# Side-chain swaps in a minibinder against a DUF538 protein

The starting design is a helical minibinder of 75 residues that has no reliably modelled position on its target, a DUF538 family protein from the Andropogoneae grasses. All structures and binding effects described here come from computer prediction, not from experiment.

Target, possibly one domain of the full protein: MASSYYSLMLLLLLAATAVAEEAAAEASGGGGNATETSPPPPTAYEMLERYGFPRGILPAGVTGYELGADGAFEVYFPRACEFLLARTWLVRYEARVSGSVAAGSLTALRGISVKVLFLWLGVGEVDRAGETLSFYIGPVATSFPIDDFAESPRCRGYDAEAAASS

Starting binder: DRRREQILQFFLGLYDTYKRGLMPEYFPELAEAFASDDAAARFLRAFFVDQAGDEEEGERLFRRFLREAAERERQ

Modelled complex:
């Protein structure tokens, strides 16, 4: 009997995240495109692609990142970001996301969560095998075709969709 | 349909984690919801009904989950 209440809450959250996807997809790709000092350091999205991951794993709006020689990284956003991952799962990226990256492997992830009813469960690992991405929450994996991640989604937890890409 | 299948497979994996006694280690946020078989069943039913947006369809998804979980345990 609690189903309608939870369904309404989830639908409202999903509707809020889905409404923003209309226009800003190609609005220059954020600040990285505007500063062309040659050669500029790679963007977080370009670094992700160098390790074999599609850029759509990260939402638009990265303000910076750090990457250590051992693969330890941090990625920064202006604030927490919520969106639909692969059009299916409501996820939240915190303002600081960290982990370790190697070719085809993102491990020890912190700052990425998936909503299950009222709870946020942490994603700890993402692996690429061929054309499949597997997202792990603890020992439980859900897999997606890599093509679902070709484009970075827009964050709905920011100000307005138009301002989020600046 | 594909989204429902992905959701079903995720929760079958979550339930397997519960049956192995690993929920507090991997999902401390869910430890109370999975404190017993009854609590786990209520939580999962509520999620399937919530995901479906309809009590009848959610119940159907939950019953399908129960059948598939039972088949996994026979292995």
């Amino acid at each position: 009997m609690a189903s309608s209440y939870y369904s309404l809450m989830l639908l409202l959250l999903l509707a809020a995240t889905a409404v923003a996807e209309e226009a800003a997809a190609e609005a220059s790709g954020g600040g990285g495109n505007a500063t062309e000092t040659s050669p500029p350091p790679p963007t977080a999205y370009e670094m992700l692609e160098r390790y074999g991951f599609p850029r759509g794993i990260l939402p638009a709006g990265v303000t910076g990142y750090e990457l250590g020689a051992d693969g330890a990284f941090e990625v920064y956003f202006p604030r927490a970001c919520e969106f639909l991952l692969a059009r299916t799962w409501l996820v939240r990226y915190e303002a600081r996301v960290s982990g370790s990256v190697a070719a085809g492997s993102l491990t020890a992830l912190r700052g990425i969560s998936v909503k299950v009813l009222f709870l946020w469960l942490g994603v700890g690992e993402v692996d690429r095998a061929g054309e499949t991405l597997s997202f792990y929450i603890g020992p439980v994996a859900t897999s997606f075709p890599i093509d679902d991640f070709a484009e970075s989604p827009r964050c709905r937890g920011y100000d307005a969709e138009a301002a989020a890409s600046s | 349909d594909r989204r429902r299948e992905q959701i079903l497979q995720f929760f079958l994996g979550l339930y397997d984690t519960y049956k192995r006694g690993l929920m507090p280690e991997y999902f401390p946020e869910l430890a109370e919801a999975f404190a017993s078989d009854d609590a786990a069943a209520r939580f999962l039913r509520a999620f399937f009904v919530d995901q479906a947006g309809d009590e009848e369809e959610g119940e159907r998804l939950f019953r399908r989950f129960l059948r598939e979980a039972a088949e996994r345990e026979r292995q």

Each design is made from, and compared with, the best one so far, called the reference. Swapped residues always belong to the binder.

## Tyr26Glu and Phe27Asn

The first design puts glutamate in place of Tyr26, in helix 2, and asparagine in place of Phe27, in the adjoining loop. Neither ring has an identifiable partner. The design ranks lower and is set aside. Its position is also uncertain, but trading two aromatic rings for polar groups may remove surface that could be buried against the target.

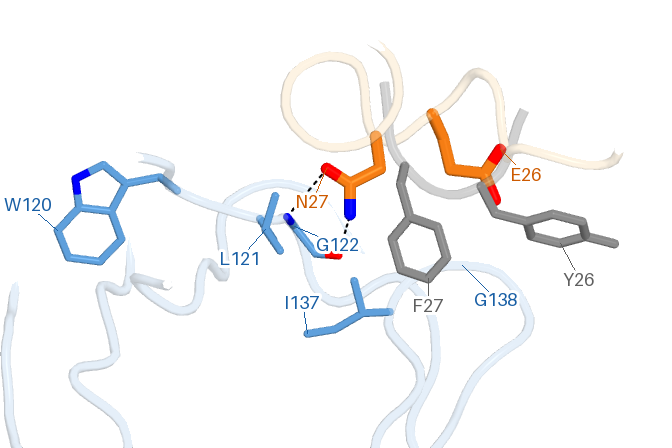
Glu26 and Asn27 near target Trp120, Leu121 and Ile137, with the old binder laid onto the new pose (old side chains gray, new ones orange, target residues blue). Throughout, dashed lines are the polar contacts of just the one model drawn; the text goes by what most predictions agree on, which may be fewer bonds.

## Arg3Tyr, Gln6Ile and Glu55Ile

Helix 1 takes tyrosine in place of Arg3 and isoleucine in place of Gln6, and helix 5 takes isoleucine in place of Glu55. The ranking hardly moves, so the reference stays. This added hydrophobic surface is not enough to settle the binder on the target.

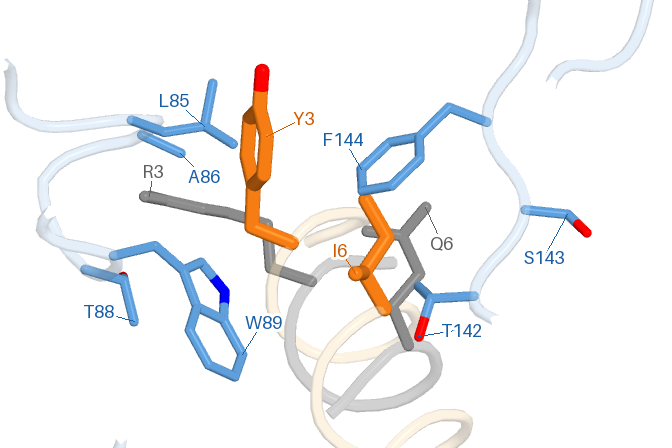
Tyr3 and Ile6 with target Thr88, Trp89, Thr142 and Phe144.

## Arg3Lys and Arg20Ile

Lysine in place of Arg3 keeps a positive charge early in helix 1, while isoleucine in place of Arg20 removes one farther along. The pair is inferior by the score. With neither binder reliably placed, contacts cannot explain why.

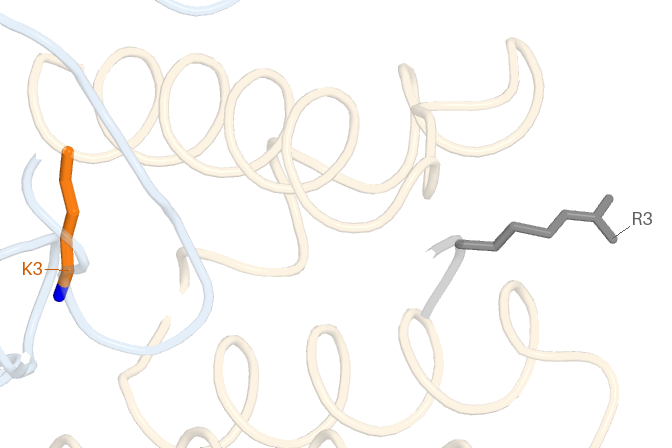
The swap to Lys3, with the old binder laid onto the new pose and no target residue near enough to draw.

## Thr17Arg and Gly53Asp

This design has arginine in place of Thr17, in helix 1, and aspartate in place of Gly53, in a loop. It is predicted to bind worse, and its interface remains undefined. Glycine allows backbone angles that other residues resist, so loop strain is one possible cause.

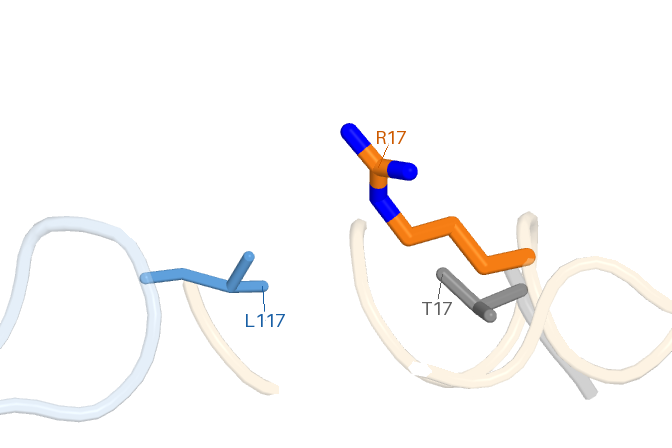
Arg17 and target Leu117, with the old binder superimposed on the new pose.

## Phe10Ile, Gly13Leu and Tyr26Leu

Three aliphatic side chains arrive: isoleucine in place of Phe10 and leucine in place of Gly13 in helix 1, and leucine in place of Tyr26 in helix 2. The design falls below the reference, again without a dependable placement. Branched side chains may be poor substitutes for flat rings, or position 13 may lack room.

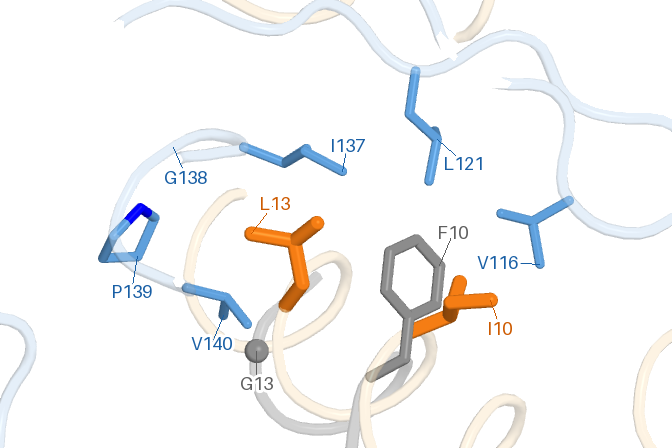
Ile10 and Leu13 with target Val116, Ile137 and Val140, the old binder laid onto the new pose.

## Arg4Ala, Phe27Asp and Arg72Lys

The swaps are alanine in place of Arg4 in helix 1, aspartate in place of the loop's Phe27, and lysine in place of Arg72 in helix 5. By the score, the result is inferior. No contacts can be trusted, though a second loss involving a polar residue at position 27 suggests that the ring matters.

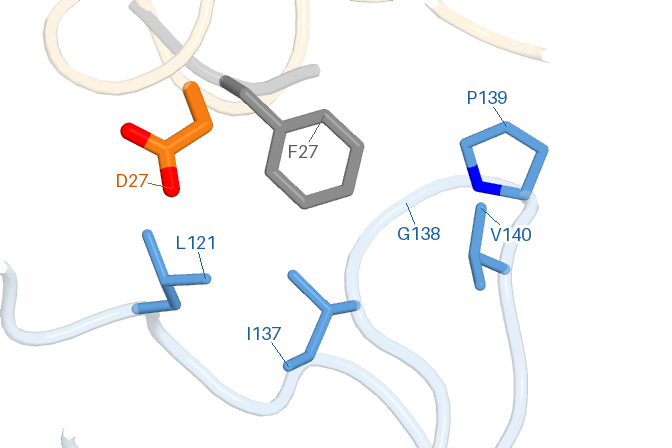
Asp27 with target Leu121, Ile137, Pro139 and Val140.

## Gly13Met and Phe47Asp

Methionine in place of Gly13 adds bulk to helix 1, and aspartate in place of Phe47 adds charge to helix 4. Predicted binding worsens, and the binder remains unplaced. Aspartate is costly to bury and a poor helix former, but either swap could be responsible.

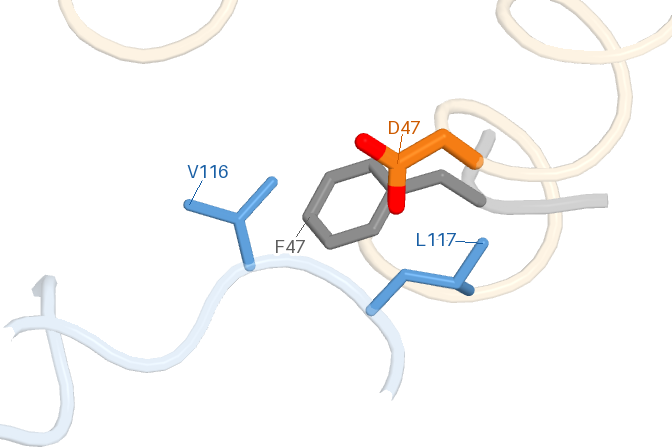
Asp47 with target Val116 and Leu117.

## Gly13Glu and Asp50Ile

Here helix 1 gains an acid, glutamate in place of Gly13, and helix 4 loses one, with isoleucine in place of Asp50. The design ranks lower and shows no clear interface. Both hydrophobic and charged replacements for Gly13 have now accompanied losses, which hints at a size limit, although none comes alone.

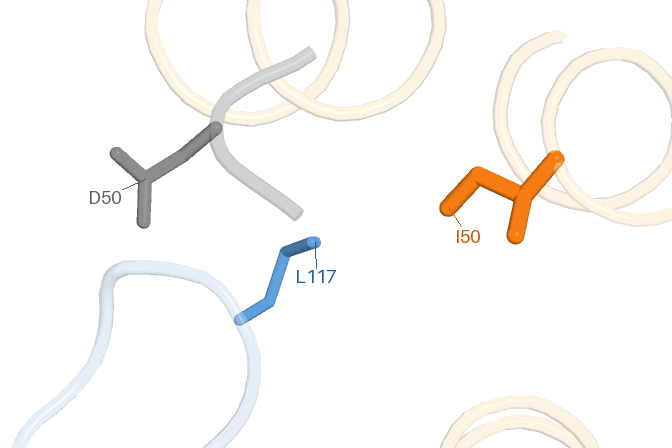
Ile50 and target Leu117, with the old binder overlaid on the new pose.

## Ile7Met, Glu29Ile and Phe43Asn

Methionine in place of Ile7, isoleucine in place of Glu29 and asparagine in place of Phe43 alter helices 1, 3 and 4, respectively. The combination is predicted to bind worse. Losing a large nonpolar ring is a plausible cause, but the placement is too uncertain to say.

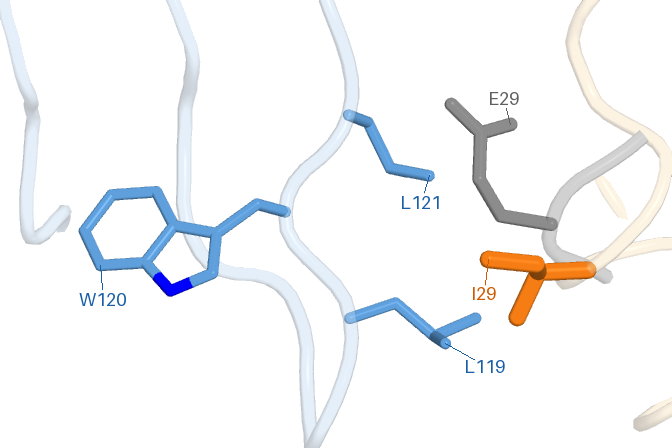
Ile29 with target Leu119, Trp120 and Leu121.

## Leu14Lys and Asp50His

This design carries lysine in place of Leu14, in helix 1, and histidine in place of Asp50, in helix 4. It is inferior by the score. Contacts offer no explanation, since the binder still has no settled position; a charge at a formerly hydrophobic site might disturb its own fold.

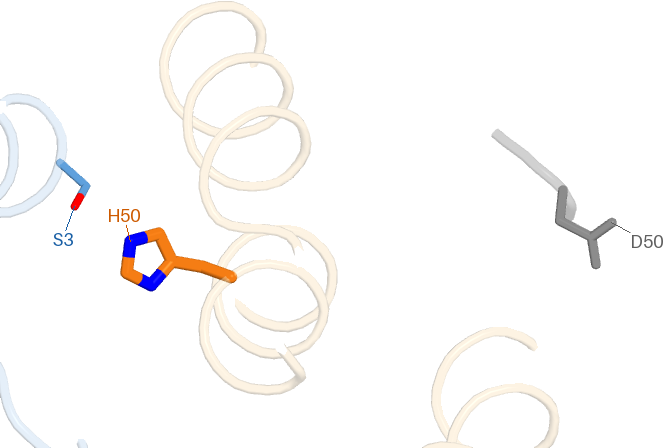
His50 and target Ser3, with the old binder laid onto the new pose.

## Gln51Met and Asp54Ser

Helix 4 receives methionine in place of Gln51, and the following loop receives serine in place of Asp54. The design ranks higher and becomes the reference, carrying both swaps forward.

The binder now has a defined position, yet neither new residue touches the target consistently. The benefit may be indirect: a nonpolar side chain and one less charge could change how helix 4 and its loop settle. The shares of the two swaps cannot be separated.

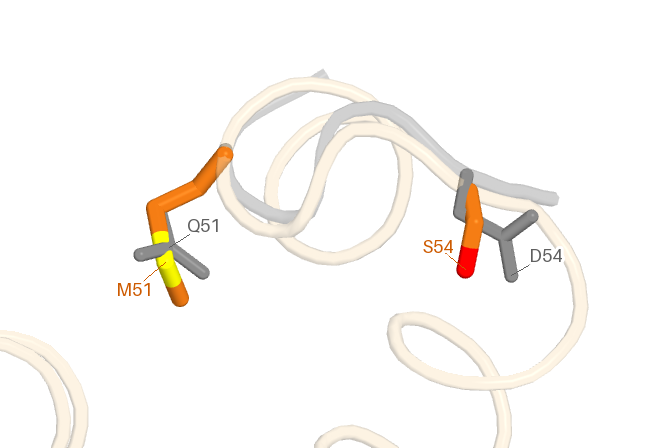
The swaps to Met51 and Ser54, with no target residue near enough to draw.

## Gln6Ile and Ile7Met

Helix 1 takes isoleucine in place of Gln6, which lies against target Thr142 and Phe144, and methionine in place of Ile7, which meets target Thr88 and Trp89. The design is about level with the reference and is not kept.

Ile6 retains the glutamine's partners and adds target Trp89, while Met7 keeps that tryptophan but loses target Thr88. A small gain may offset a small loss, or both positions may simply tolerate side chains of similar size.

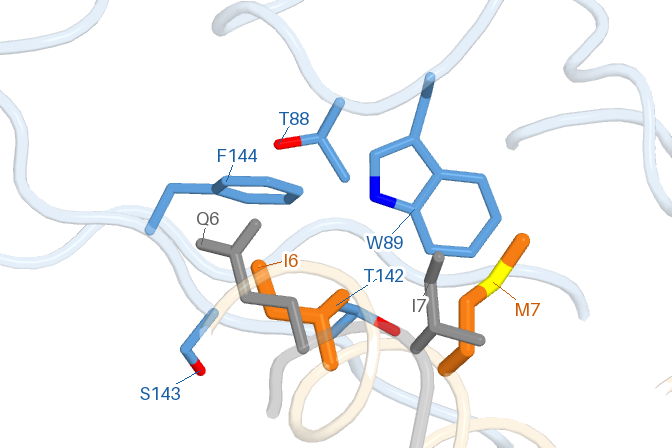
Ile6 and Met7 with target Thr88, Trp89, Thr142 and Phe144.

## Gly13Tyr and Phe43Leu

Tyrosine goes in place of Gly13, which only grazes target Val140, and leucine in place of Phe43, which rests on target Leu117. Predicted binding is far worse, and the binder loses its defined position. A ring where even glycine reaches the target could force the surfaces apart, and leucine may fill less of the space that phenylalanine occupies.

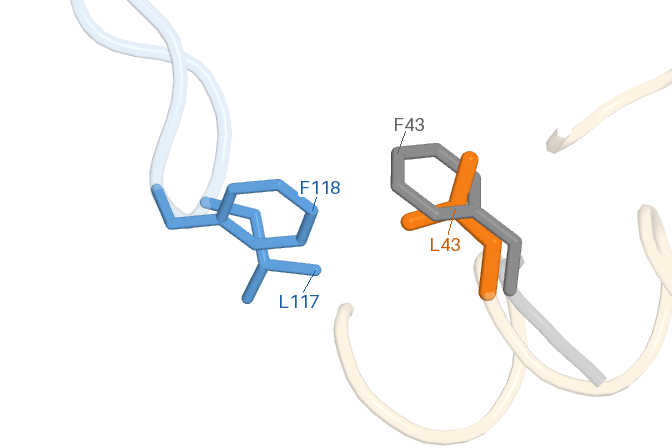
Leu43 with target Leu117 and Phe118, the variant laid onto the earlier design's pose.

## Thr17Ala and Phe27Ser

The swaps are alanine in place of Thr17, which touches target Pro139, and serine in place of Phe27, which sits against target Leu121, Ile137 and Val140. The design ranks lower and can no longer be placed reliably. Serine is probably too small and polar to cover this hydrophobic patch. That reading fits the earlier asparagine and aspartate, though losing Thr17 may also contribute.

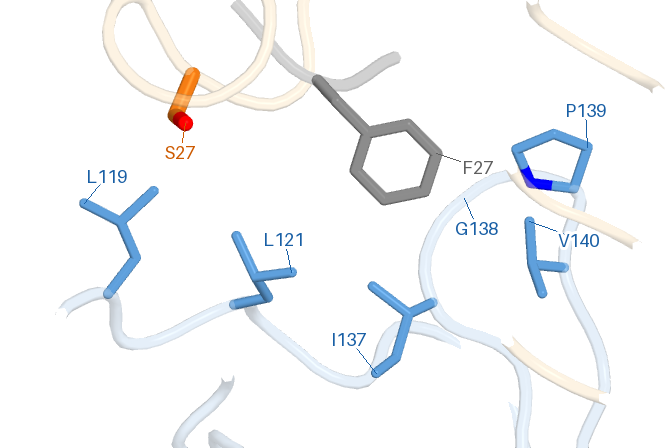
Ser27 with target Leu121, Ile137 and Val140, the variant overlaid on the earlier design's pose.

## Arg3Asp, Gln6Phe and Gly13Ala

Helix 1 receives aspartate in place of Arg3, phenylalanine in place of Gln6 and alanine in place of Gly13. In the reference, Arg3 leans on target Thr88, Gln6 meets target Thr142 and Phe144, and Gly13 brushes target Val140. The result is far inferior by the score.

No dependable interface remains. Aspartate lacks arginine's reach, phenylalanine may be too large where isoleucine is tolerated, and even a methyl group might crowd position 13. Any of these could account for the loss.

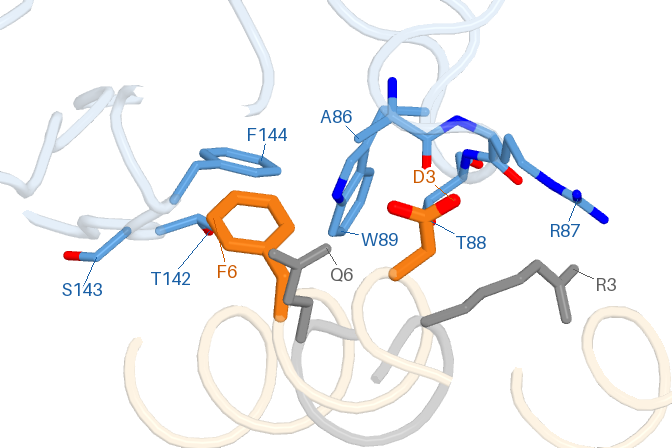
Asp3 and Phe6 with target Thr88, Trp89, Thr142 and Phe144, the variant laid onto the earlier design's pose.

## Phe11Gly, Ala52Leu and Arg72Leu

This design has glycine in place of Phe11 in helix 1, leucine in place of Ala52 in helix 4, and leucine in place of Arg72 in helix 5. Of the old residues, only Phe11 has a steady partner, target Val116. The design is predicted to bind far better and becomes the reference, with all three swaps retained.

None of the new residues holds a consistent contact with the target. The gains appear elsewhere: Gln6 forms a hydrogen bond to target Trp89, Phe43 reaches target Val116, and Ala46 meets target Leu117. Removing the ring may let helix 4 approach more closely, while the leucines may adjust the binder's own packing. No single swap can be credited.

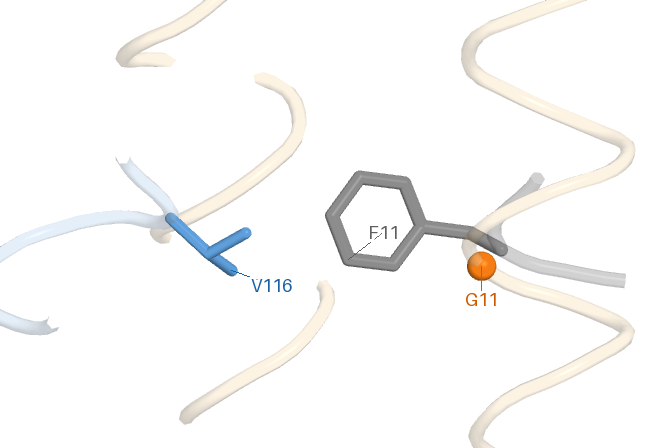
The swap to Gly11, with target Val116.

## Arg2Ile and Phe43Asp

Isoleucine goes in place of Arg2, which skims target Pro145 from helix 1, and aspartate in place of Phe43, which covers target Val116 and Leu117. The design ranks far lower, and neither swap is kept.

Ile2 sits more firmly on target Pro145, but Asp43 touches only target Leu117. Ala46 loses that leucine, and Gln6 loses both its hydrogen bond to target Trp89 and its contact with target Thr142. The likelier cause is a carboxylate on a hydrophobic surface, where it sheds water without compensation. Designs with asparagine or leucine here also rank lower, so the ring's size may matter along with its nonpolar character.

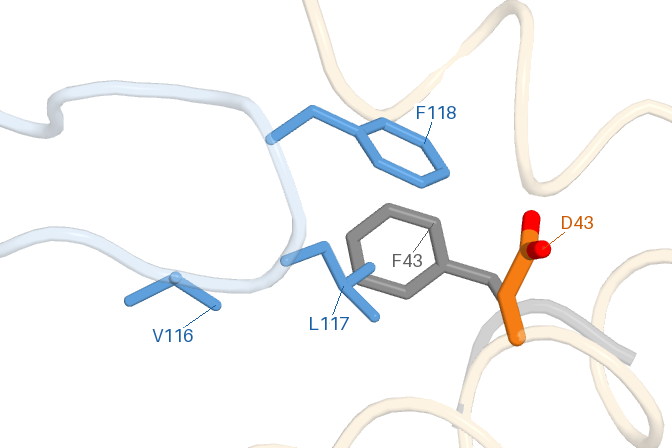
Asp43 with target Val116, Leu117 and Phe118.

## The resulting binder

The best design overall has glycine in place of Phe11, methionine in place of Gln51, leucine in place of Ala52, serine in place of Asp54 and leucine in place of Arg72. It ranks far higher than the start, and its interface is predicted with confidence.

Final binder: DRRREQILQFGLGLYDTYKRGLMPEYFPELAEAFASDDAAARFLRAFFVDMLGSEEEGERLFRRFLREAAELERQ

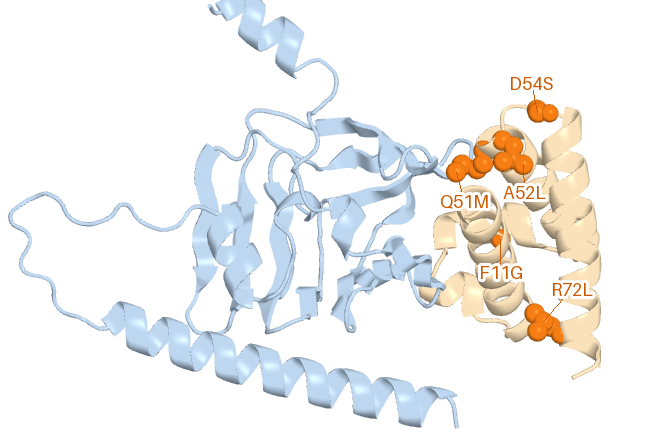
The whole final complex, with the target pale blue, the binder pale orange and the side chains that differ from the start as orange spheres.

## What this target wants from a binder

The predictions favor aromatic and other nonpolar side chains spread over the target's largely hydrophobic strands. Binder Phe10 spans target Trp89, Val116, Ile137 and Val140. On helix 4, Phe43 and Phe47 cover target Val116 and Leu117, with Ala46 and Asp50 also against that leucine. Binder Phe27 covers target Leu121, Ile137, Pro139 and Val140, while Tyr26 lies on the target loop at Gly138 and Pro139. Binder Glu29 and Leu30 meet target Leu121 and Leu119, respectively.

Target Thr88 and Trp89 receive the binder's medium-sized nonpolar Ile7 and Met51, the latter making steady contact in the final complex, and binder Arg3 also reaches the threonine. Gln6 supplies polar recognition, with hydrogen bonds to target Trp89 and the backbone of target Ser143. Isoleucine is tolerated there in earlier designs but cannot make these bonds.

The predictions favor keeping phenylalanine at binder positions 27 and 43 and glycine at 13. They disfavor small polar or charged replacements for the interface rings, and added bulk at 13, although each inference rests on combined swaps. Not every ring is needed, as the removal of Phe11 shows. Both gains come from residues that make no steady target contact when introduced, so the predictions also favor attention to the positions that support the binding face.